The target is the RNA-binding domain of transcription termination factor Rho from Borreliella burgdorferi.

Target sequence: DVLFTGVLDVLSDGYGFLRTASNSYLSGGNDVYVSPSQIRLFNLRTGDILYGQIRSPRDGERFFAMVKIKSINDQD

Starting nanobody, numbered sequentially: QLQLVESGGGLVQPGGSLRLSCAASGFTLSSFFVAWVRQPHGKGLEYIATISSGSSYIYYSDSVKGRFTISRDNAKNTLYLQMNSLKPEDTAMYYCARLVFSDDGQTLYKGQGTQVTVSS

This is the structural model for those sequences.
């Protein structure tokens, strides 16, 4: 398992990214994609701290992806 | 029909510069993460520069960082790649691409490409 903690930034299109440092330092970095279903299912919003399991990009993908959310703002 | 049409490729000497253009039609470029990807002959695709919807985030691969600049002109629905200090290792087919994010993951849609050849 690859575990990751980050701060969620929800984009206007309904998906989001987790960040671990200031946005200006992470351009080109290892941002983690969070799907629209995950955001809707858990009522996630920008600023939420997510901890969970991530996976590396598949063929054709650019970003790591959240697979399983284990906690939100230190709660299940 | 959704299309991405790359232009501006060609033959250039090492240390030279080129500017690639990508005209998008059938969709609004600013609504997507868009990218330049390249494929050297006989090798896999490499993401070299990515720009987010709204241009809040710009990502470069280590291989081009400091030498290439991605930009987008939303009024012209056009994506650009300014390539400076070109090296023989930059020789590749260059594609403009859009990323579509969904519950199924990240899907890459690329154009037909434009060839860049860096040779002395």
């Amino acid at each position: 398992d690859v575990l990751f903690t980050g701060v969620l930034d929800v984009l206007s299109d309904g998906y989001g990214f987790l960040r671990t440092a200031s946005n200006s330092y992470l351009s080109g970095g290892n941002d983690v994609y969070v799907s629209p279903s995950q955001i809707r299912l858990f009522n996630l919003r920008t600023g939420d701290i997510l901890y969970g399991q991530i996976r590396s990009p598949r063929d054709g993908e650019r970003f790591f992806a959240m697979v399983k959310i284990k906690s939100i703002n230190d709660q299940d | 029909q959704l299309q991405l049409v790359e232009s501006g490729g060609g033959l250039v000497q090492p240390g030279g510069s080129l500017r690639l253009s990508c005209a998008a039609s059938g969709f609004t470029l600013s609504s997507f993460f868009v990218a330049w990807v390249r494929q050297p002959h006989g090798k896999g695709l490499e993401y070299i520069a990515t720009i987010s919807s709204g241009s809040s985030y710009i990502y470069y691969s280590d291989s081009v960082k400091g030498r290439f600049t991605i930009s987008r002109d939303n009024a012209k629905n056009t994506l650009y790649l300014q390539m400076n200090s070109l090296k023989p290792e930059d020789t590749a087919m260059y594609y403009c691409a859009r990323l579509v994010f969904s519950d199924d993951g990240q899907t890459l849609y690329k154009g037909q490409g434009t060839q860049v050849t860096v040779s002395s």

All structures and outcomes here are computed predictions about the interface, not measurements.

Problem: Binder Y57 hydrogen-bonds to target D9 and R19, while I58 grazes target S27. Is Y57R+I58K predicted to strengthen or weaken binding?

Solution: Predicted to strengthen it, so this mutant becomes the incumbent, the design that further substitutions build on. R57 forms salt bridges with target D9 and D31, which may outweigh repulsion from target R19. K58 makes no lasting contact.

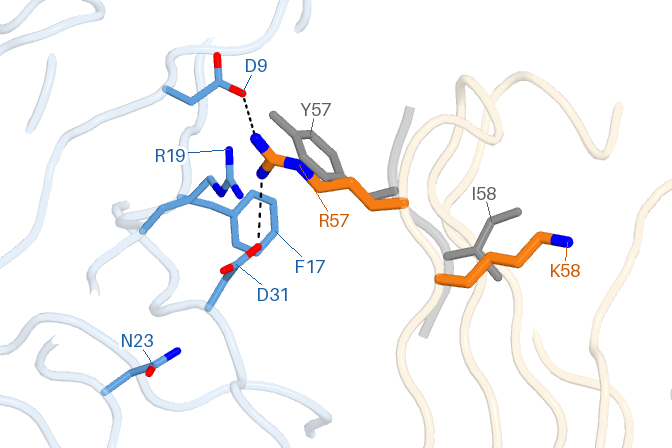
Y57R+I58K near target D9, R19 and D31, with old side chains gray, new ones orange and target residues blue. In every panel, a dashed line is a polar contact in that particular model; the discussion ignores those that don't recur across predictions.

Problem: Binder R57 pairs with target D9 and D31, and Q106 hydrogen-bonds along the target's E61–F63 loop. True or false: R57Q+Q106L is predicted to bind less tightly than the incumbent.

Solution: True, far less tightly, and no reliable pose emerges. Losing arginine's charge or glutamine's hydrogen-bonding amide could be responsible.

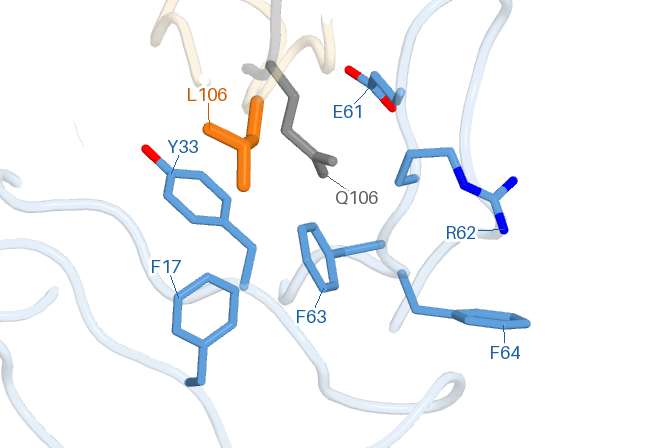
Q106L beside target E61, R62 and F63.

Problem: Binder Y59 hydrogen-bonds to target D31 and rests against target F63; L99 brushes target G60 and R62. Would Y59I+L99Y be expected to lose grip?

Solution: Yes, its predicted grip loosens sharply, and its placement is uncertain. Isoleucine lacks tyrosine's ring and hydroxyl, while Y99 might crowd the target loop.

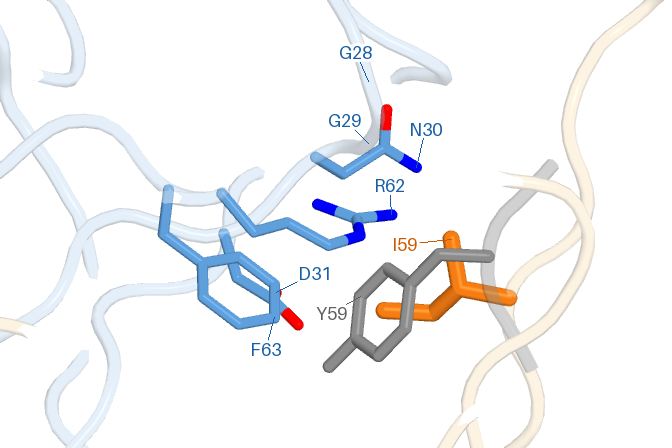
Y59I beside target D31, R62 and F63.

Problem: Neither L29 nor S53 of the binder touches the target consistently. Is L29F+S53Q predicted to bind better than, worse than or the same as the incumbent?

Solution: Better, and both substitutions carry forward. The longer Q53 hydrogen-bonds to target D13 and Y15, a plausible gain, although R57 stops leaning on target R19. F29 makes no regular contact but could act indirectly.

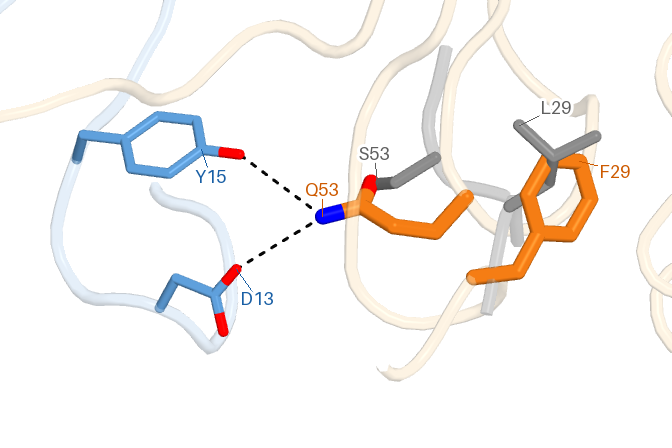
L29F+S53Q with target D13 and Y15.

Problem: Binder K58 skims target G28, while F101 nestles among target Y15, F17, Y33 and F63. Is K58S+F101W predicted to strengthen or weaken binding?

Solution: Predicted to weaken it greatly, with no dependable binding arrangement. Tryptophan may be too bulky for this aromatic cluster, though its effect cannot be separated from that of K58S.

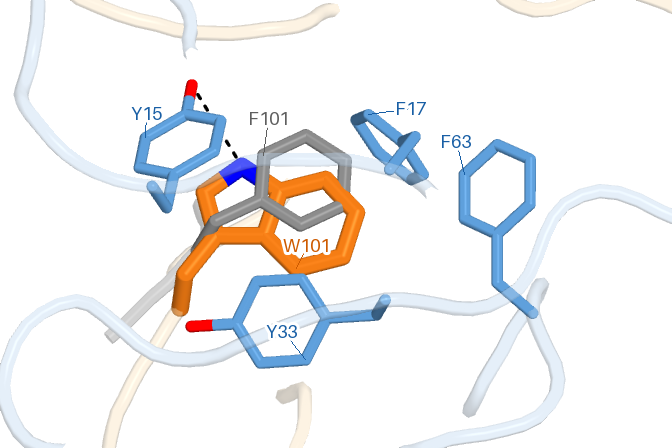
F101W among target Y15, F17, Y33 and F63.

Problem: Binder S31 grazes target D13; Y59 lies against target G28, D31 and F63, hydrogen-bonding to that aspartate. True or false: S31K+Y59N is predicted to bind less tightly than the incumbent.

Solution: True, by a wide margin. K31 still only grazes target D13, and N59 rests on target G29 alone. Binder F33 also loses target F63, and Q53 its bond to target Y15, suggesting that removing the ring unsettles the wider interface.

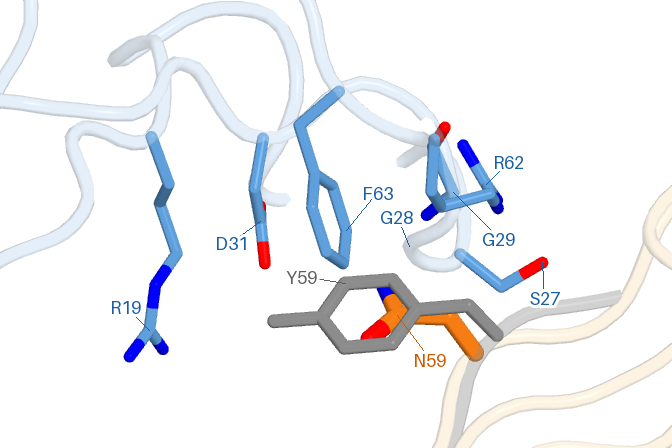
Y59N near target G28, G29, D31 and F63.

Problem: Binder T50 lightly touches target R62 and F63, and Y59 spans target G28, D31 and F63. Would T50W+Y59Q be expected to lose grip?

Solution: Yes, its modelled grip loosens severely, leaving no trustworthy pose. Tryptophan may overfill the space beside target F63, while glutamine cannot supply tyrosine's aromatic face.

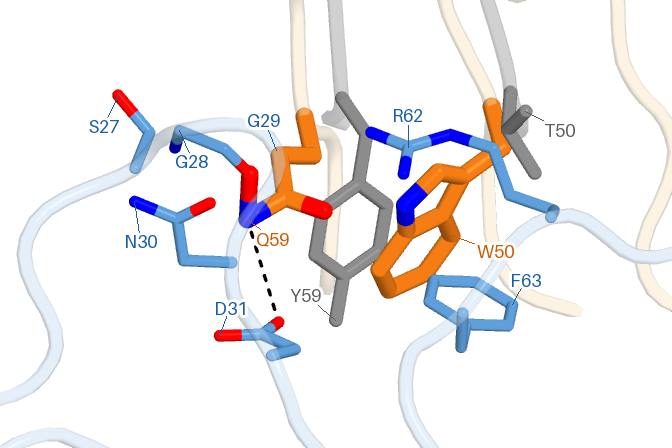
T50W+Y59Q near target D31, R62 and F63.

Problem: Binder Q53 hydrogen-bonds to target D13 and Y15, R57 pairs with target D9, K58 skims target G28, and the S102 backbone bonds to target Y33. Is predicted binding better, worse or the same for Q53E+R57S+K58T+S102D?

Solution: Far worse. E53 still bonds to target Y15 but puts negative charge beside target D13. S57 loses the salt bridge, T58 has no stable contact, and D102 retains the backbone bond. Making the binder more negative near target aspartates probably contributes.

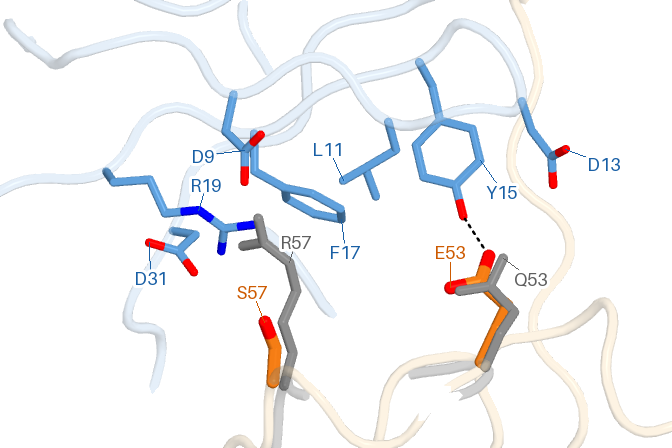
Q53E+R57S near target D9, D13, Y15 and R19.

Problem: Binder G105 just reaches target Y33, R58 and E61, and Q106 hydrogen-bonds to the backbone of target R62 and F63. Is G105H+Q106Y predicted to strengthen or weaken binding?

Solution: Predicted to weaken it drastically, and the binder cannot be placed with confidence. The new rings may not fit where flexible glycine and a slender amide meet the target loop.

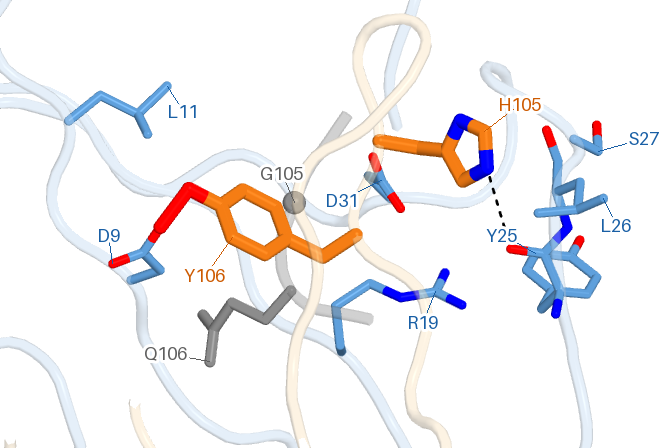
G105H+Q106Y, with the old binder overlaid on the new pose, near target D9, R19, Y25 and D31.

Problem: Binder Q53 hydrogen-bonds to target D13 and Y15, as Y59 does to target D31. True or false: Q53N+Y59K is predicted to bind less tightly than the incumbent.

Solution: True, much less tightly, with no credible pose. Lysine might seem a natural partner for target D31, but charge may be a poor replacement for tyrosine's shape. The shorter N53 could also matter.

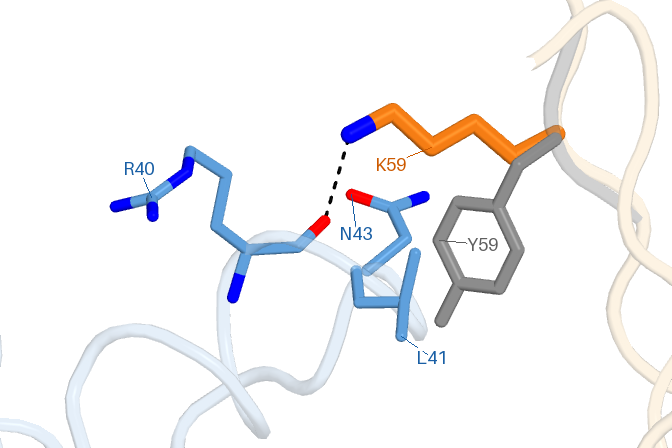
Y59K, with the old binder overlaid on the new pose, near target R40, L41 and N43.

Problem: Binder S52, G54 and T107 have no persistent target contacts, and L108 brushes target G60. Would S52D+G54D+T107S+L108F be expected to lose grip?

Solution: No, its predicted grip tightens slightly, making it the incumbent. F108 settles against target G60, S107 grazes it, and neither aspartate engages the target. Target R19 gains contact with binder R57 and a hydrogen bond from Y59, while Q53 loses its bond to target D13 and R57 its salt bridge to target D9. A flat ring against glycine may help tip this balance.

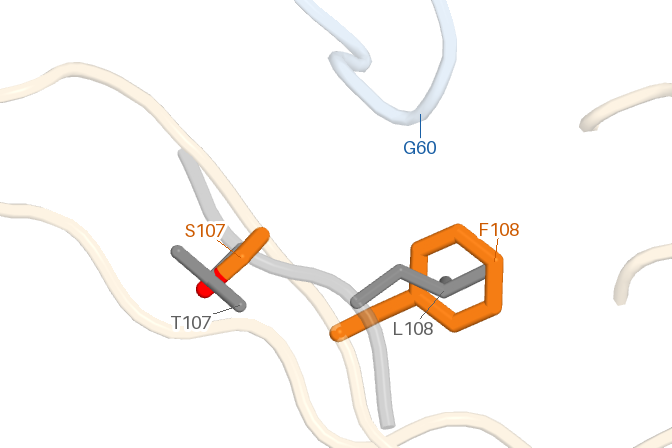
T107S+L108F beside target G60.

Problem: Binder D103 hydrogen-bonds to S37 and forms a salt bridge with R40, both in a target helix; F108 rests on target G60. Is predicted binding better, worse or the same for D103Q+F108T?

Solution: Far worse. Q103 hydrogen-bonds to target S37 and R40 but lacks the charge for a salt bridge, a likely cost. T108 bonds to the backbone of target G60, yet binder Y47 loses its own bond there, so either substitution may contribute.

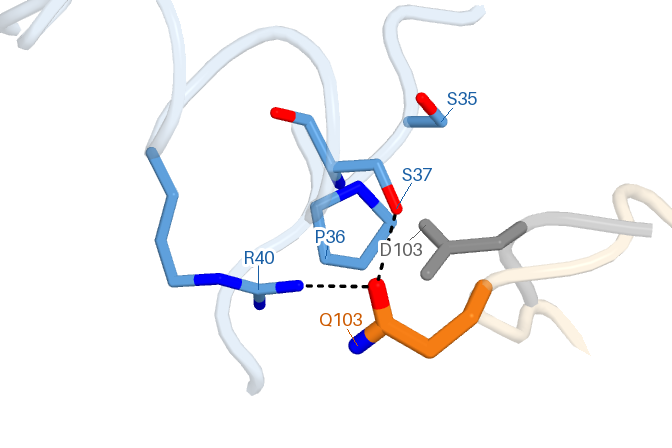
D103Q beside target S35, P36, S37 and R40.

Problem: Binder R57 lies against the likewise positive target R19, and F108 against target G60. Is R57Y+F108L, which restores both starting residues, predicted to strengthen or weaken binding?

Solution: Predicted to weaken it. Y57 contacts target R19 and Y25 without charge repulsion, and L108 still meets target G60, so the contacts do not readily explain the decline.

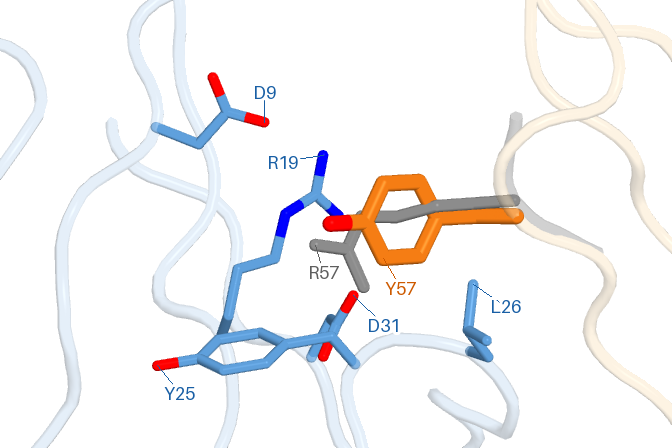
R57Y near target D9, R19, Y25 and D31.

Problem: Binder Q53 hydrogen-bonds to target Y15, while S55 has no regular target partner. True or false: Q53H+S55G is predicted to bind less tightly than the incumbent.

Solution: False; predicted binding is roughly equal, and the incumbent stays. Neither new residue holds a target contact. The bond to target Y15 may be dispensable, or offset by the salt bridge that binder R57 regains with target D31.

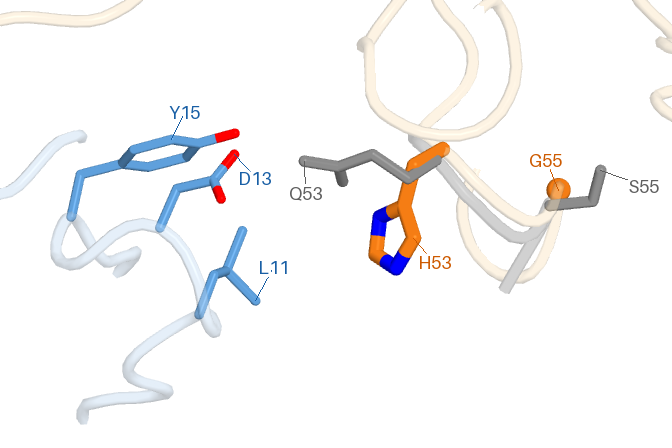
Q53H+S55G near target L11, D13 and Y15.

Problem: Binder F32 makes no sustained target contact, and F108 covers target G60. Would F32Y+F108L be expected to lose grip?

Solution: Yes, its predicted grip loosens. Y32 remains unengaged and L108 still meets target G60. Binder R57 trades target R19 for salt bridges with target D9 and D31, while Q53 loses its bond to target Y15. These shifts give no clear explanation. Both mutants containing F108L decline, which hints at a preference for the ring without isolating it.

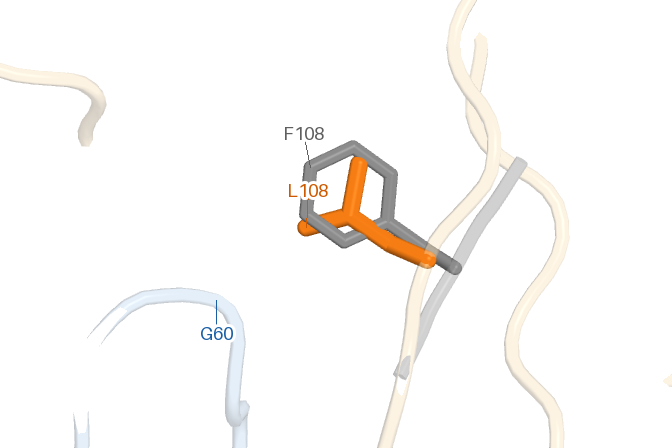
F108L beside target G60.

Problem: Binder Y59 hydrogen-bonds to target R19 and D31; Q106 tucks against target Y33 and bonds along the target's E61–F63 loop. Is predicted binding better, worse or the same for Y59T+Q106I?

Solution: Far worse, with no convincing pose. Threonine probably cannot reach tyrosine's partners, and isoleucine's side chain cannot hydrogen-bond to the target backbone.

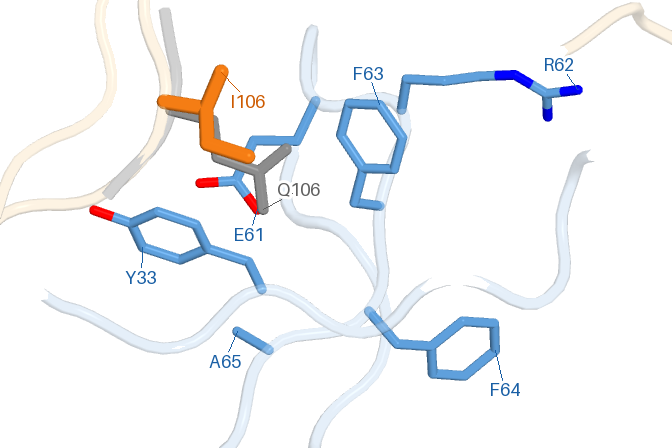
Q106I near target Y33, E61, R62 and F63.

The best design overall is L29F+S52D+S53Q+G54D+Y57R+I58K+T107S+L108F. It is predicted to bind far better than the starting nanobody, with a confidently modelled interface.

Final sequence: QLQLVESGGGLVQPGGSLRLSCAASGFTFSSFFVAWVRQPHGKGLEYIATIDQDSSRKYYSDSVKGRFTISRDNAKNTLYLQMNSLKPEDTAMYYCARLVFSDDGQSFYKGQGTQVTVSS

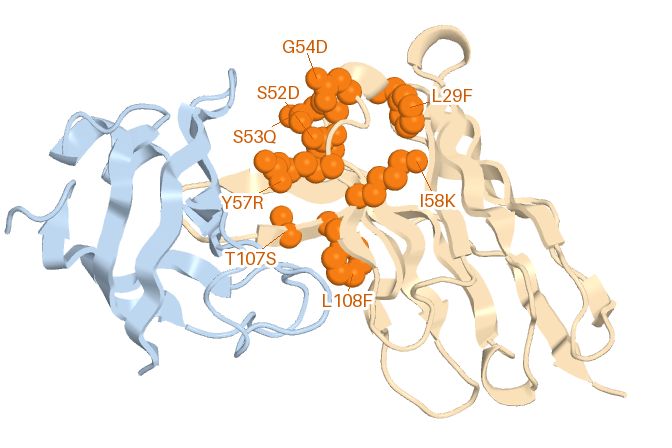
The final complex, with the target pale blue, the binder pale orange and side chains that differ from the start as orange spheres.

The predictions favor an aromatic core surrounded by well-placed polar groups. Binder F33 and F101 together cover target L11, Y15, F17, Y33 and F63. Tyrosine at binder position 59 combines ring contact with hydrogen bonds to target R19 and D31, and glutamine at 106 bonds to the target's loop backbone, as does binder Y47. Aspartate at 103 complements target S37 and R40. More tentatively, the predictions favor arginine at 57, a neutral polar residue at 53 and phenylalanine at 108.

They disfavor replacing binder Y59 or Q106, adding bulk at 50, 99, 101 or 105, neutralizing D103, and placing an acid at 53 beside target D13. Each of these substitutions comes with others, so the strongest warnings concern Y59 and Q106, where varied replacements all accompany large losses in predicted binding.